# Antibody replacements against a Thermofilum pendens protein

The target is the Metanogen output domain-containing protein from Thermofilum pendens, or possibly one domain of it. Its site combines helical surfaces with neighbouring loops.

Target sequence: MNASFLGSLLKVLYNRLTLTKGQIALASRLLASEVFGPAPESKLTVIDAASKALSYLGLRAEVSIEKGVLTVSLPCPATECVLREICPVPYFVAASVDLLSGVKCYPVQGGNGTVVSLSDGKCTFKLRVYEV

Starting antibody Fv: VH: EVHLLESGGNLVQPGGSLRLSCAASGFTFRGYDMSWVRQAPGKGLEWVSGVFPGGLGTDYADAVKGRFTITRDNSKNTLYLQMNSLRAEDTAIYYCAKFSWRPDDGGFNSWGQGTLVTVSS VL: DIQMTQSPSSLSASVGDRVTITCQASQDITILLAWYQQKPGKAPELRIYDASRLHTGVPSRFSGSGSGTDFTFTISSLQPEDIATYYCQQSWALPWTFGPGTKVDIK

Structure prediction before any mutation:
């Protein structure tokens, strides 16, 4: 399956068929539960949880956390980062972090609702992490 | 109980082809990553190929790219490895293995007993 | 590709000894490392995953630690049934790779 084709199909679903970011977030929580199972008794750190989710997706990324913001940066895949409003990756990583670490986190959105930014061939997304 | 049973190992000549099968039971097959791992006589373990229901798709070790094809049939709970253009260095026991991302049940936590492939003239 | 190395390549120890095996990855793999035990003529068996988590049914004398590039596998009190070859394996990046193995024998 061509990544460009899947990105185009997702864009049609979002633009023409009322797919919402809320539905992407819900689907991401359901998928994280299928992949990782129930929340572990021994919780992972936020960084380790994010790393595990990224590795499951096949994404080799730099991950850091500063001032309650988890930043994920990786070389842009040719096509999927152009779907900056509706990329499911930030939502899946957020859902996985919530499940595996027990820490609530949510994708940070830019001015046009973008969840992924592109700069110098790098794709970056950020998750707000809420310690309770 | 999780059970993996490989079959199809045989003696073949260089340049020949062989198809391995792995029958799986005791778990929801389509929900887990599956791999072939081989071990040449007297040597260590080598990951050969995997099929991943997540974002990874399929992938292959460099030594087998273009010659081997991994497939899974979720309706039959069966993993396959089509091996073409076989070489002497492909001689090994081939294991089928189930990989889990779960924090309470992770890693290659189930293995078959292996099937022997010998490539010799 | 991520290269995995192990040290030592082989060792002999007495029953009851503490045995330590190290594994090094050529790049940061976070905690995505597993340890397998393989006895002659048998398939590998998982002992440790995610660097430090014990697989179900594995005796508590086995443990693992580390993150990043340097990992340690320990048998706190070696038993006769622990004679085997031990392999580390990374699942951070494809192709997944194994270490070359460490053979453990009893003196």
């Amino acid at each position: 399956m061509n990544a460009s084709f899947l990105g185009s199909l997702l864009k049609v679903l979002y633009n023409r068929l009322t797919l919402t970011k809320g539905q992407i977030a819900l689907a991401s929580r359901l998928l994280a539960s299928e992949v990782f199972g129930p929340a572990p008794e021994s919780k992972l750190t936020v960084i380790d949880a994010a790393s595990k989710a990224l590795s499951y997706l096949g994404l080799r990324a730099e991950v850091s956390i500063e001032k309650g913001v988890l930043t994920v940066s990786l070389p842009c895949p040719a096509t999927e980062c152009v779907l900056r409003e509706i990329c499911p990756v930030p939502y899946f990583v957020a859902a996985s972090v919530d499940l595996l670490s027990g820490v609530k986190c949510y994708p940070v959105q830019g001015g046009n609702g973008t969840v992924v930014s592109l700069s110098d061939g790098k794709c970056t997304f950020k998750l707000r992490v809420y310690e309770v | 109980e999780v059970h993996l049973l490989e079959s199809g190992g045989n003696l073949v000549q260089p340049g020949g082809s062989l198809r391995l099968s792995c029958a799986a039971s005791g778990f929801t097959f389509r929900g887990y990553d599956m791999s072939w791992v081989r071990q040449a006589p007297g040597k260590g373990l080598e990951w050969v190929s995997g099929v991943f229901p997540g974002g990874l798709g399929t992938d292959y070790a460099d030594a087998v790219k273009g010659r081997f094809t991994i497939t899974r049939d979720n309706s039959k709970n069966t993993l396959y490895l089509q091996m073409n253009s076989l070489r002497a260095e492909d001689t090994a026991i081939y294991y089928c293995a189930k990989f889990s991302w779960r924090p309470d049940d992770g890693g290659f936590n189930s293995w078959g007993q292996g099937t022997l492939v010998t490539v010799s003239s | 590709d991520i290269q995995m190395t192990q040290s030592p390549s082989s060792l002999s120890a007495s029953v009851g000894d503490r045995v330590t095996i190290t594994c090094q990855a050529s790049q940061d793999i976070t905690i995505l490392l597993a340890w397998y035990q393989q006895k002659p003529g048998k398939a590998p068996e998982l002992r440790i995953y995610d660097a430090s988590r014990l697989h179900t049914g594995v005796p508590s004398r086995f443990s693992g630690s580390g993150s990043g590039t340097d990992f340690t596998f320990t048998i706190s009190s070696l038993q006769p049934e622990d004679i085997a070859t031990y392999y580390c394996q990374q699942s951070w990046a494809l192709p997944w790779t194994f270490g070359p193995g460490t053979k453990v024998d009893i003196k």

Residues marked heavy or light belong to the antibody, and all others to the target. Numbering is sequential along each chain. Every structure and binding effect here is computed and would need checking by experiment. Each variant is compared with the baseline, the best design so far.

## Light Thr30Tyr and Ile31Lys

Problem: What do light Thr30Tyr and Ile31Lys do in CDR-L1?

Solution: They are predicted to weaken binding greatly, leaving no reliable pose. In the baseline, light Thr30 rests against Ser51 and light Ile31 against Asp48. Lysine could in principle pair with aspartate, but the longer side chains may crowd this helix.

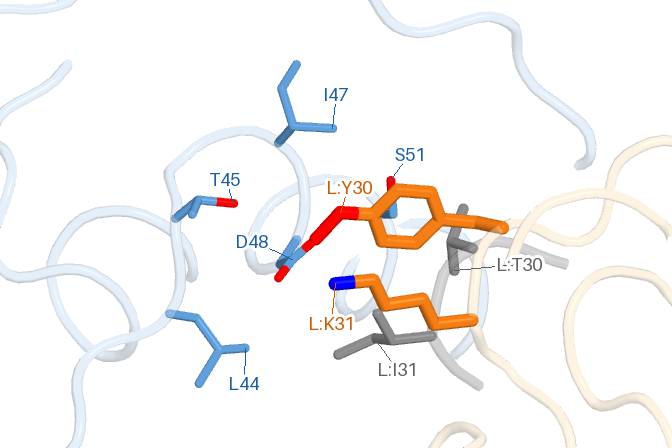
Light Thr30Tyr and Ile31Lys near target Leu44, Asp48 and Ser51, with old side chains gray, new ones orange and target residues blue. The close-ups each come from a single predicted structure, whose polar contacts are dashed; the text follows the consensus of the predictions, so the two can differ.

## Heavy Gly55Ser and Arg102Trp, light Leu32Gly and Arg53Met

Problem: How does heavy Gly55Ser and Arg102Trp with light Leu32Gly and Arg53Met fare?

Solution: Predicted binding falls sharply, and placement becomes uncertain. Heavy Arg102 and light Arg53 normally hydrogen-bond to the backbones of Glu34 and Ser42, while light Leu32 lies against Lys52. The replacements plausibly sacrifice both polar anchoring and packing.

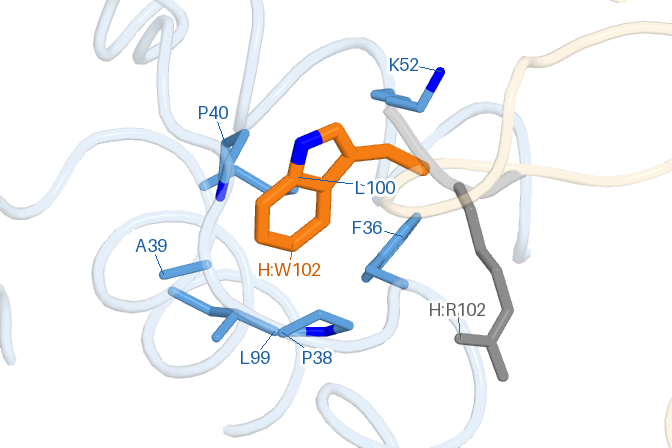
Heavy Arg102Trp, overlaid on the baseline pose, near target Phe36, Pro40 and Leu100.

## Light Asp50Ala

Problem: What follows from light Asp50Ala in CDR-L2?

Solution: This replacement alone is predicted to weaken binding severely. Light Asp50 forms a salt bridge with Lys52, which alanine cannot make. No dependable pose remains, suggesting that the lysine needs its charged partner.

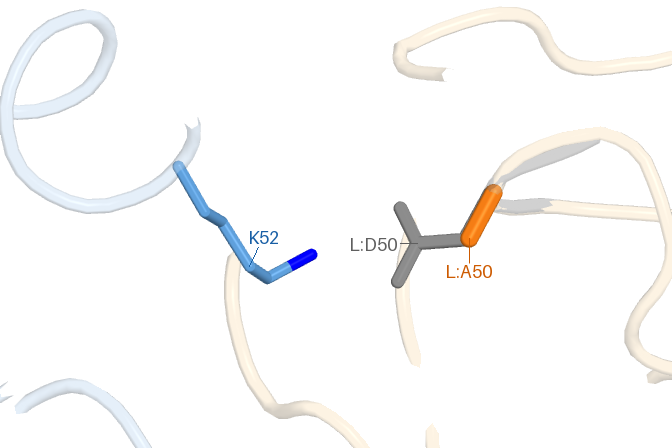
Light Asp50Ala, overlaid on the baseline pose, beside target Lys52.

## Heavy Gly54Asp and Trp101Leu, light Ile31Arg and Asp50Glu

Problem: What happens with heavy Gly54Asp and Trp101Leu plus light Ile31Arg and Asp50Glu?

Solution: Binding is predicted to be far weaker, with no settled pose. Heavy Trp101 in CDR-H3 covers Phe36, Ser55 and Tyr56, a surface leucine probably cannot span. Glutamate keeps the charge at light 50 but lengthens its reach. The individual effects cannot be separated.

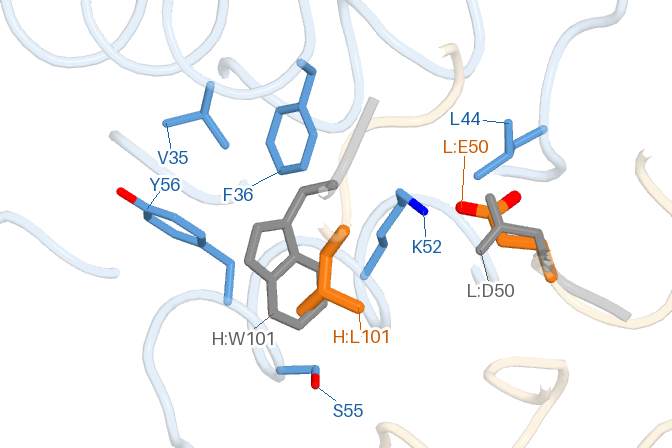
Heavy Trp101Leu and light Asp50Glu, overlaid on the baseline pose, near target Phe36, Lys52 and Tyr56.

## Heavy Pro53Gly, Phe99Tyr and Gly106Ala, light Ile31Phe

Problem: What comes of heavy Pro53Gly, Phe99Tyr and Gly106Ala with light Ile31Phe?

Solution: The set is predicted to weaken binding greatly, and its position is unresolved. The original heavy residues have little or no steady target contact, so their replacements may alter loop shape. Phenylalanine might also fit poorly where light Ile31 meets Asp48.

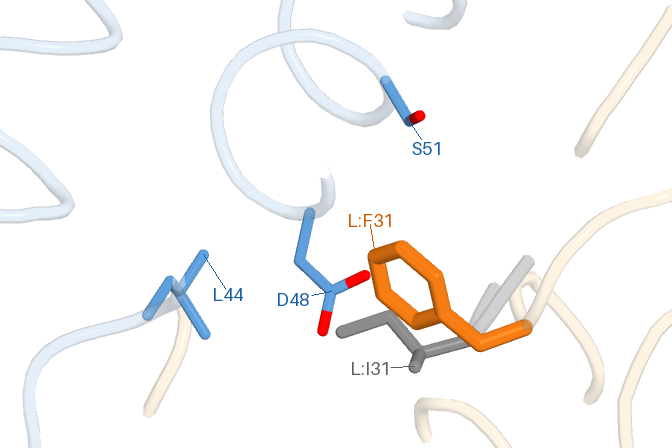
Light Ile31Phe near target Leu44, Asp48 and Ser51.

## Heavy Gly54Ala and Gly55Gln

Problem: How do heavy Gly54Ala and Gly55Gln affect binding?

Solution: Predicted binding is about unchanged. Where the CDR-H2 glycines only grazed the target, alanine now meets Tyr56 and glutamine meets Leu57 and Gly58. However, heavy Leu56 loses those last partners, and light Ser91 loses its backbone hydrogen bond to Ser55. Gains and losses seem to cancel, and the baseline stays.

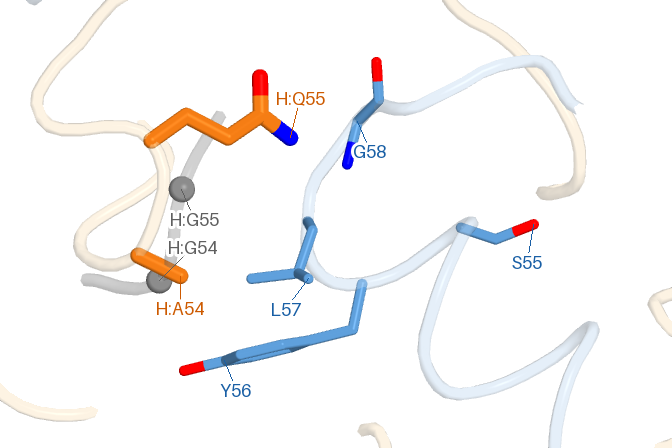
Heavy Gly54Ala and Gly55Gln near target Tyr56, Leu57 and Gly58.

## Light Gln27Trp and Ala93Gln

Problem: What is the effect of light Gln27Trp and Ala93Gln?

Solution: The pair leaves predicted binding much as it was and is not kept. Light Gln27 hydrogen-bonds to Arg60, whereas tryptophan merely brushes Glu62. At light 93, glutamine lies against Arg60 as alanine did. This edge appears tolerant.

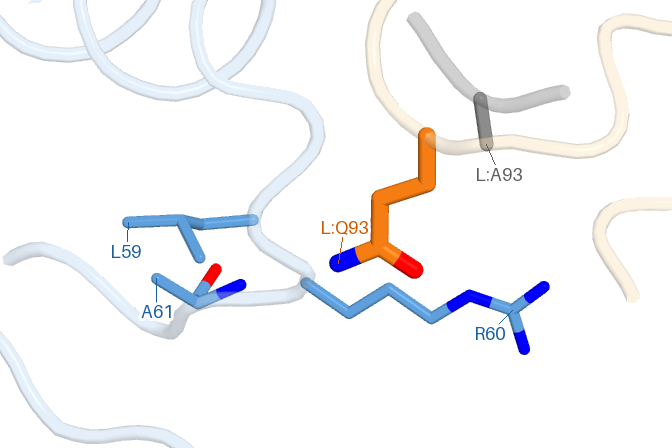
Light Ala93Gln near target Leu59, Arg60 and Ala61.

## Heavy Gly54Leu and Asp104Arg

Problem: What do heavy Gly54Leu and Asp104Arg bring?

Solution: They are predicted to strengthen binding greatly, and both enter the baseline. Heavy Leu54 gains a backbone hydrogen bond to Tyr56. Heavy Asp104 scarcely reached Pro38, but arginine lies against it and hydrogen-bonds to the Ala39 backbone. A long hydrogen-bond donor seems suited to this loop, though neither replacement is tested alone.

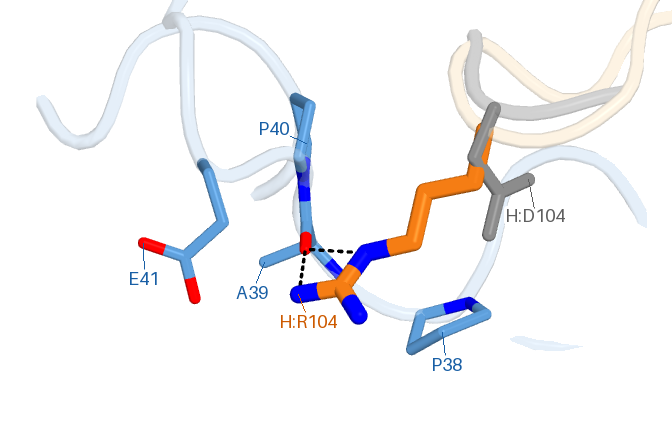
Heavy Asp104Arg near target Pro38, Ala39 and Pro40.

## Light Thr30Ile, Ile31Asp, Leu32Ala and Leu94Val

Problem: How does light Thr30Ile, Ile31Asp, Leu32Ala and Leu94Val compare?

Solution: Much weaker binding is predicted, without a trustworthy pose. Light Ile31 now contacts Leu44 as well as Asp48, so aspartate would put a charge beside both a hydrophobic residue and a like charge. Alanine at light 32 would also cover less of Lys52.

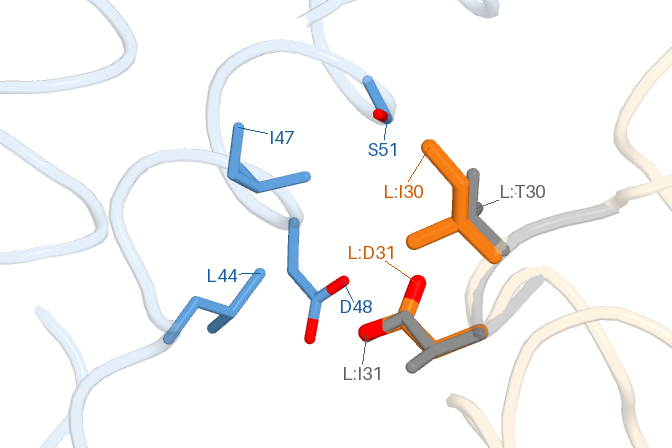
Light Thr30Ile and Ile31Asp, overlaid on the baseline pose, near target Leu44, Asp48 and Ser51.

## Light Leu32Ile

Problem: What does light Leu32Ile change?

Solution: The replacement is predicted to weaken binding greatly. Isoleucine keeps the Lys52 contact and adds Ser55, but heavy Leu54 loses its hydrogen bond to Tyr56 and heavy Leu56 leaves Leu57. Branching nearer the backbone may shift the whole fit, though the contacts do not fully explain so large a loss.

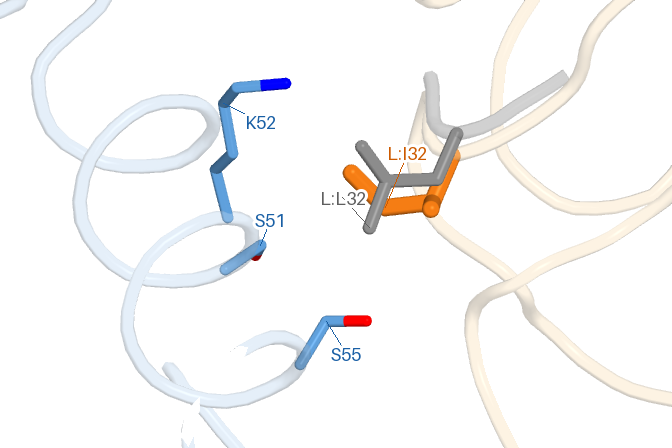
Light Leu32Ile near target Ser51, Lys52 and Ser55.

## Heavy Gly55Lys and Trp101Thr, light Leu32Tyr and Arg53Lys

Problem: What results from heavy Gly55Lys and Trp101Thr with light Leu32Tyr and Arg53Lys?

Solution: A steep drop in binding is predicted, and no clear pose emerges. Heavy Trp101 and light Leu32 both press against Lys52. Shrinking one and enlarging the other probably disrupts that fit, although the other replacements may contribute.

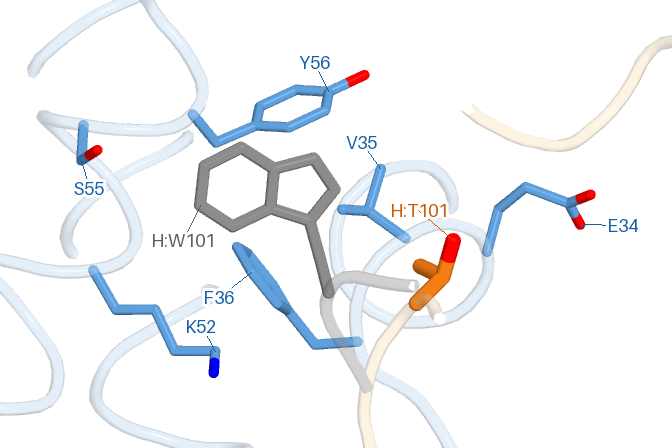
Heavy Trp101Thr, overlaid on the baseline pose, near target Phe36, Lys52 and Tyr56.

## Heavy Pro103Ala

Problem: What happens with heavy Pro103Ala in CDR-H3?

Solution: It is predicted to strengthen binding and joins the baseline. Proline contacted Phe36, Pro40 and Leu100. Alanine keeps Pro40 and forms a backbone-to-backbone hydrogen bond with Phe36, plausibly through the amide hydrogen that proline lacks. Light Arg53 also settles against Ser42. These gains apparently outweigh heavy Leu54 losing its hydrogen bond to Tyr56 and heavy Arg102 leaving Phe36.

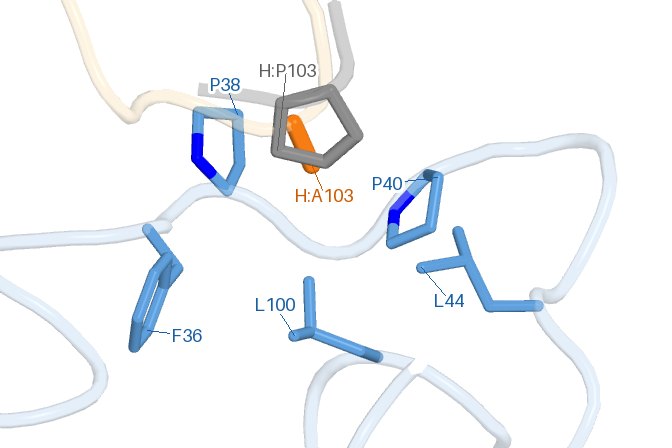
Heavy Pro103Ala near target Phe36, Pro40 and Leu100.

## Heavy Phe52Arg and Leu54Phe, light Arg53Tyr and Trp92Phe

Problem: How does heavy Phe52Arg and Leu54Phe with light Arg53Tyr and Trp92Phe perform?

Solution: Stronger binding is predicted, and all are carried forward. Heavy 52, previously without steady contact, now hydrogen-bonds to the Tyr56 backbone, while heavy 54 stops packing on that residue. Light Tyr53 preserves arginine's Ser42 contacts and adds Leu44, which should suit its ring.

Light Phe92 keeps a backbone hydrogen bond to Ser55 but loses tryptophan's packing on Ser51 and Ser55. Light Thr30 gains a hydrogen bond to Ser51, and light Ser91 loses its own to Ser55. No single replacement can take the credit.

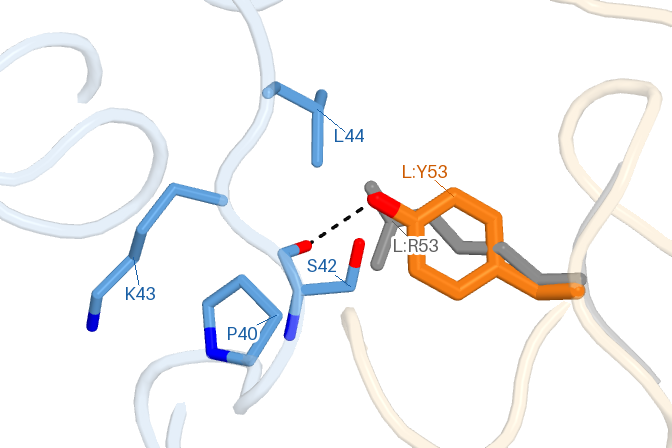
Light Arg53Tyr near target Pro40, Ser42 and Leu44.

## Heavy Trp101Met and Arg104Ser, light Ile31Gln and Tyr53Phe

Problem: What follows from heavy Trp101Met and Arg104Ser with light Ile31Gln and Tyr53Phe?

Solution: The variant is predicted to bind far more weakly, with its placement in doubt. Methionine lacks tryptophan's broad face, serine probably cannot reach Ala39, and glutamine brings polarity beside Leu44. Phenylalanine lacks the hydroxyl that likely bonds to Ser42. Any of these could matter.

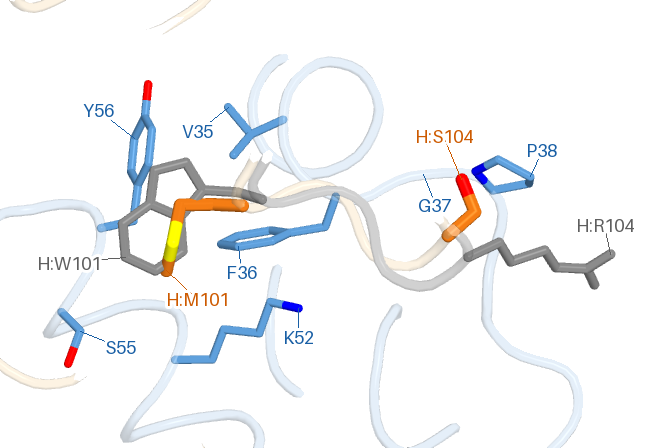
Heavy Trp101Met and Arg104Ser, overlaid on the baseline pose, near target Phe36, Pro38 and Tyr56.

## Heavy Leu56Arg

Problem: What does heavy Leu56Arg do in CDR-H2?

Solution: Predicted binding holds roughly steady, so the baseline stands. Leucine by now only skims Tyr56, and arginine only skims Met1, suggesting that neither contributes much.

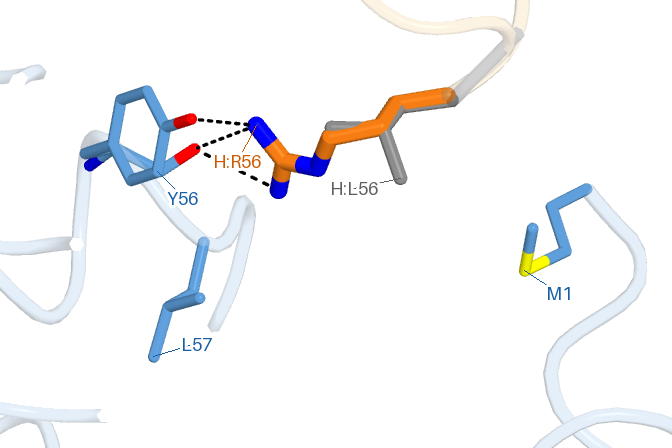
Heavy Leu56Arg near target Met1, Tyr56 and Leu57.

## The final design and the target's preferences

The best design carries heavy Phe52Arg, Gly54Phe, Pro103Ala and Asp104Arg with light Arg53Tyr and Trp92Phe. It is predicted to bind far more strongly than the starting antibody, with a confidently modelled interface.

Final sequence: VH: EVHLLESGGNLVQPGGSLRLSCAASGFTFRGYDMSWVRQAPGKGLEWVSGVRPFGLGTDYADAVKGRFTITRDNSKNTLYLQMNSLRAEDTAIYYCAKFSWRARDGGFNSWGQGTLVTVSS VL: DIQMTQSPSSLSASVGDRVTITCQASQDITILLAWYQQKPGKAPELRIYDASYLHTGVPSRFSGSGSGTDFTFTISSLQPEDIATYYCQQSFALPWTFGPGTKVDIK

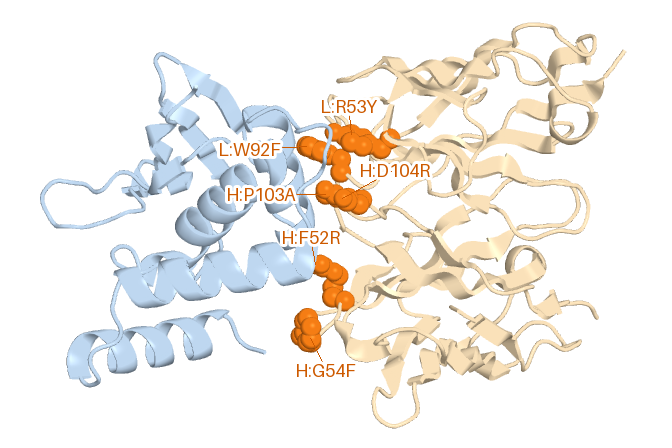
The final complex, with the target pale blue, the antibody pale orange and side chains differing from the start as orange spheres.

The predictions favor surrounding Lys52 with an aspartate at light 50, a leucine at light 32 and a tryptophan at heavy 101 that also covers Phe36, Ser55 and Tyr56. Beside them, compact light Thr30 and Ile31 fit against Ser51, Leu44 and Asp48.

They also favor hydrogen bonds to exposed target backbone: heavy Arg102 to Glu34 and Gly37, heavy Ala103 to Phe36, heavy Arg104 to Ala39, heavy Arg52 to Tyr56 and light Tyr53 to Ser42. Light 27, light 93 and heavy 56 appear more permissive.

The clearest things to avoid are removing the light Asp50 charge, putting isoleucine at light 32 and restoring proline at heavy 103. Every variant replacing heavy Trp101 or light Ile31 is also predicted to bind much more weakly, though always alongside other replacements.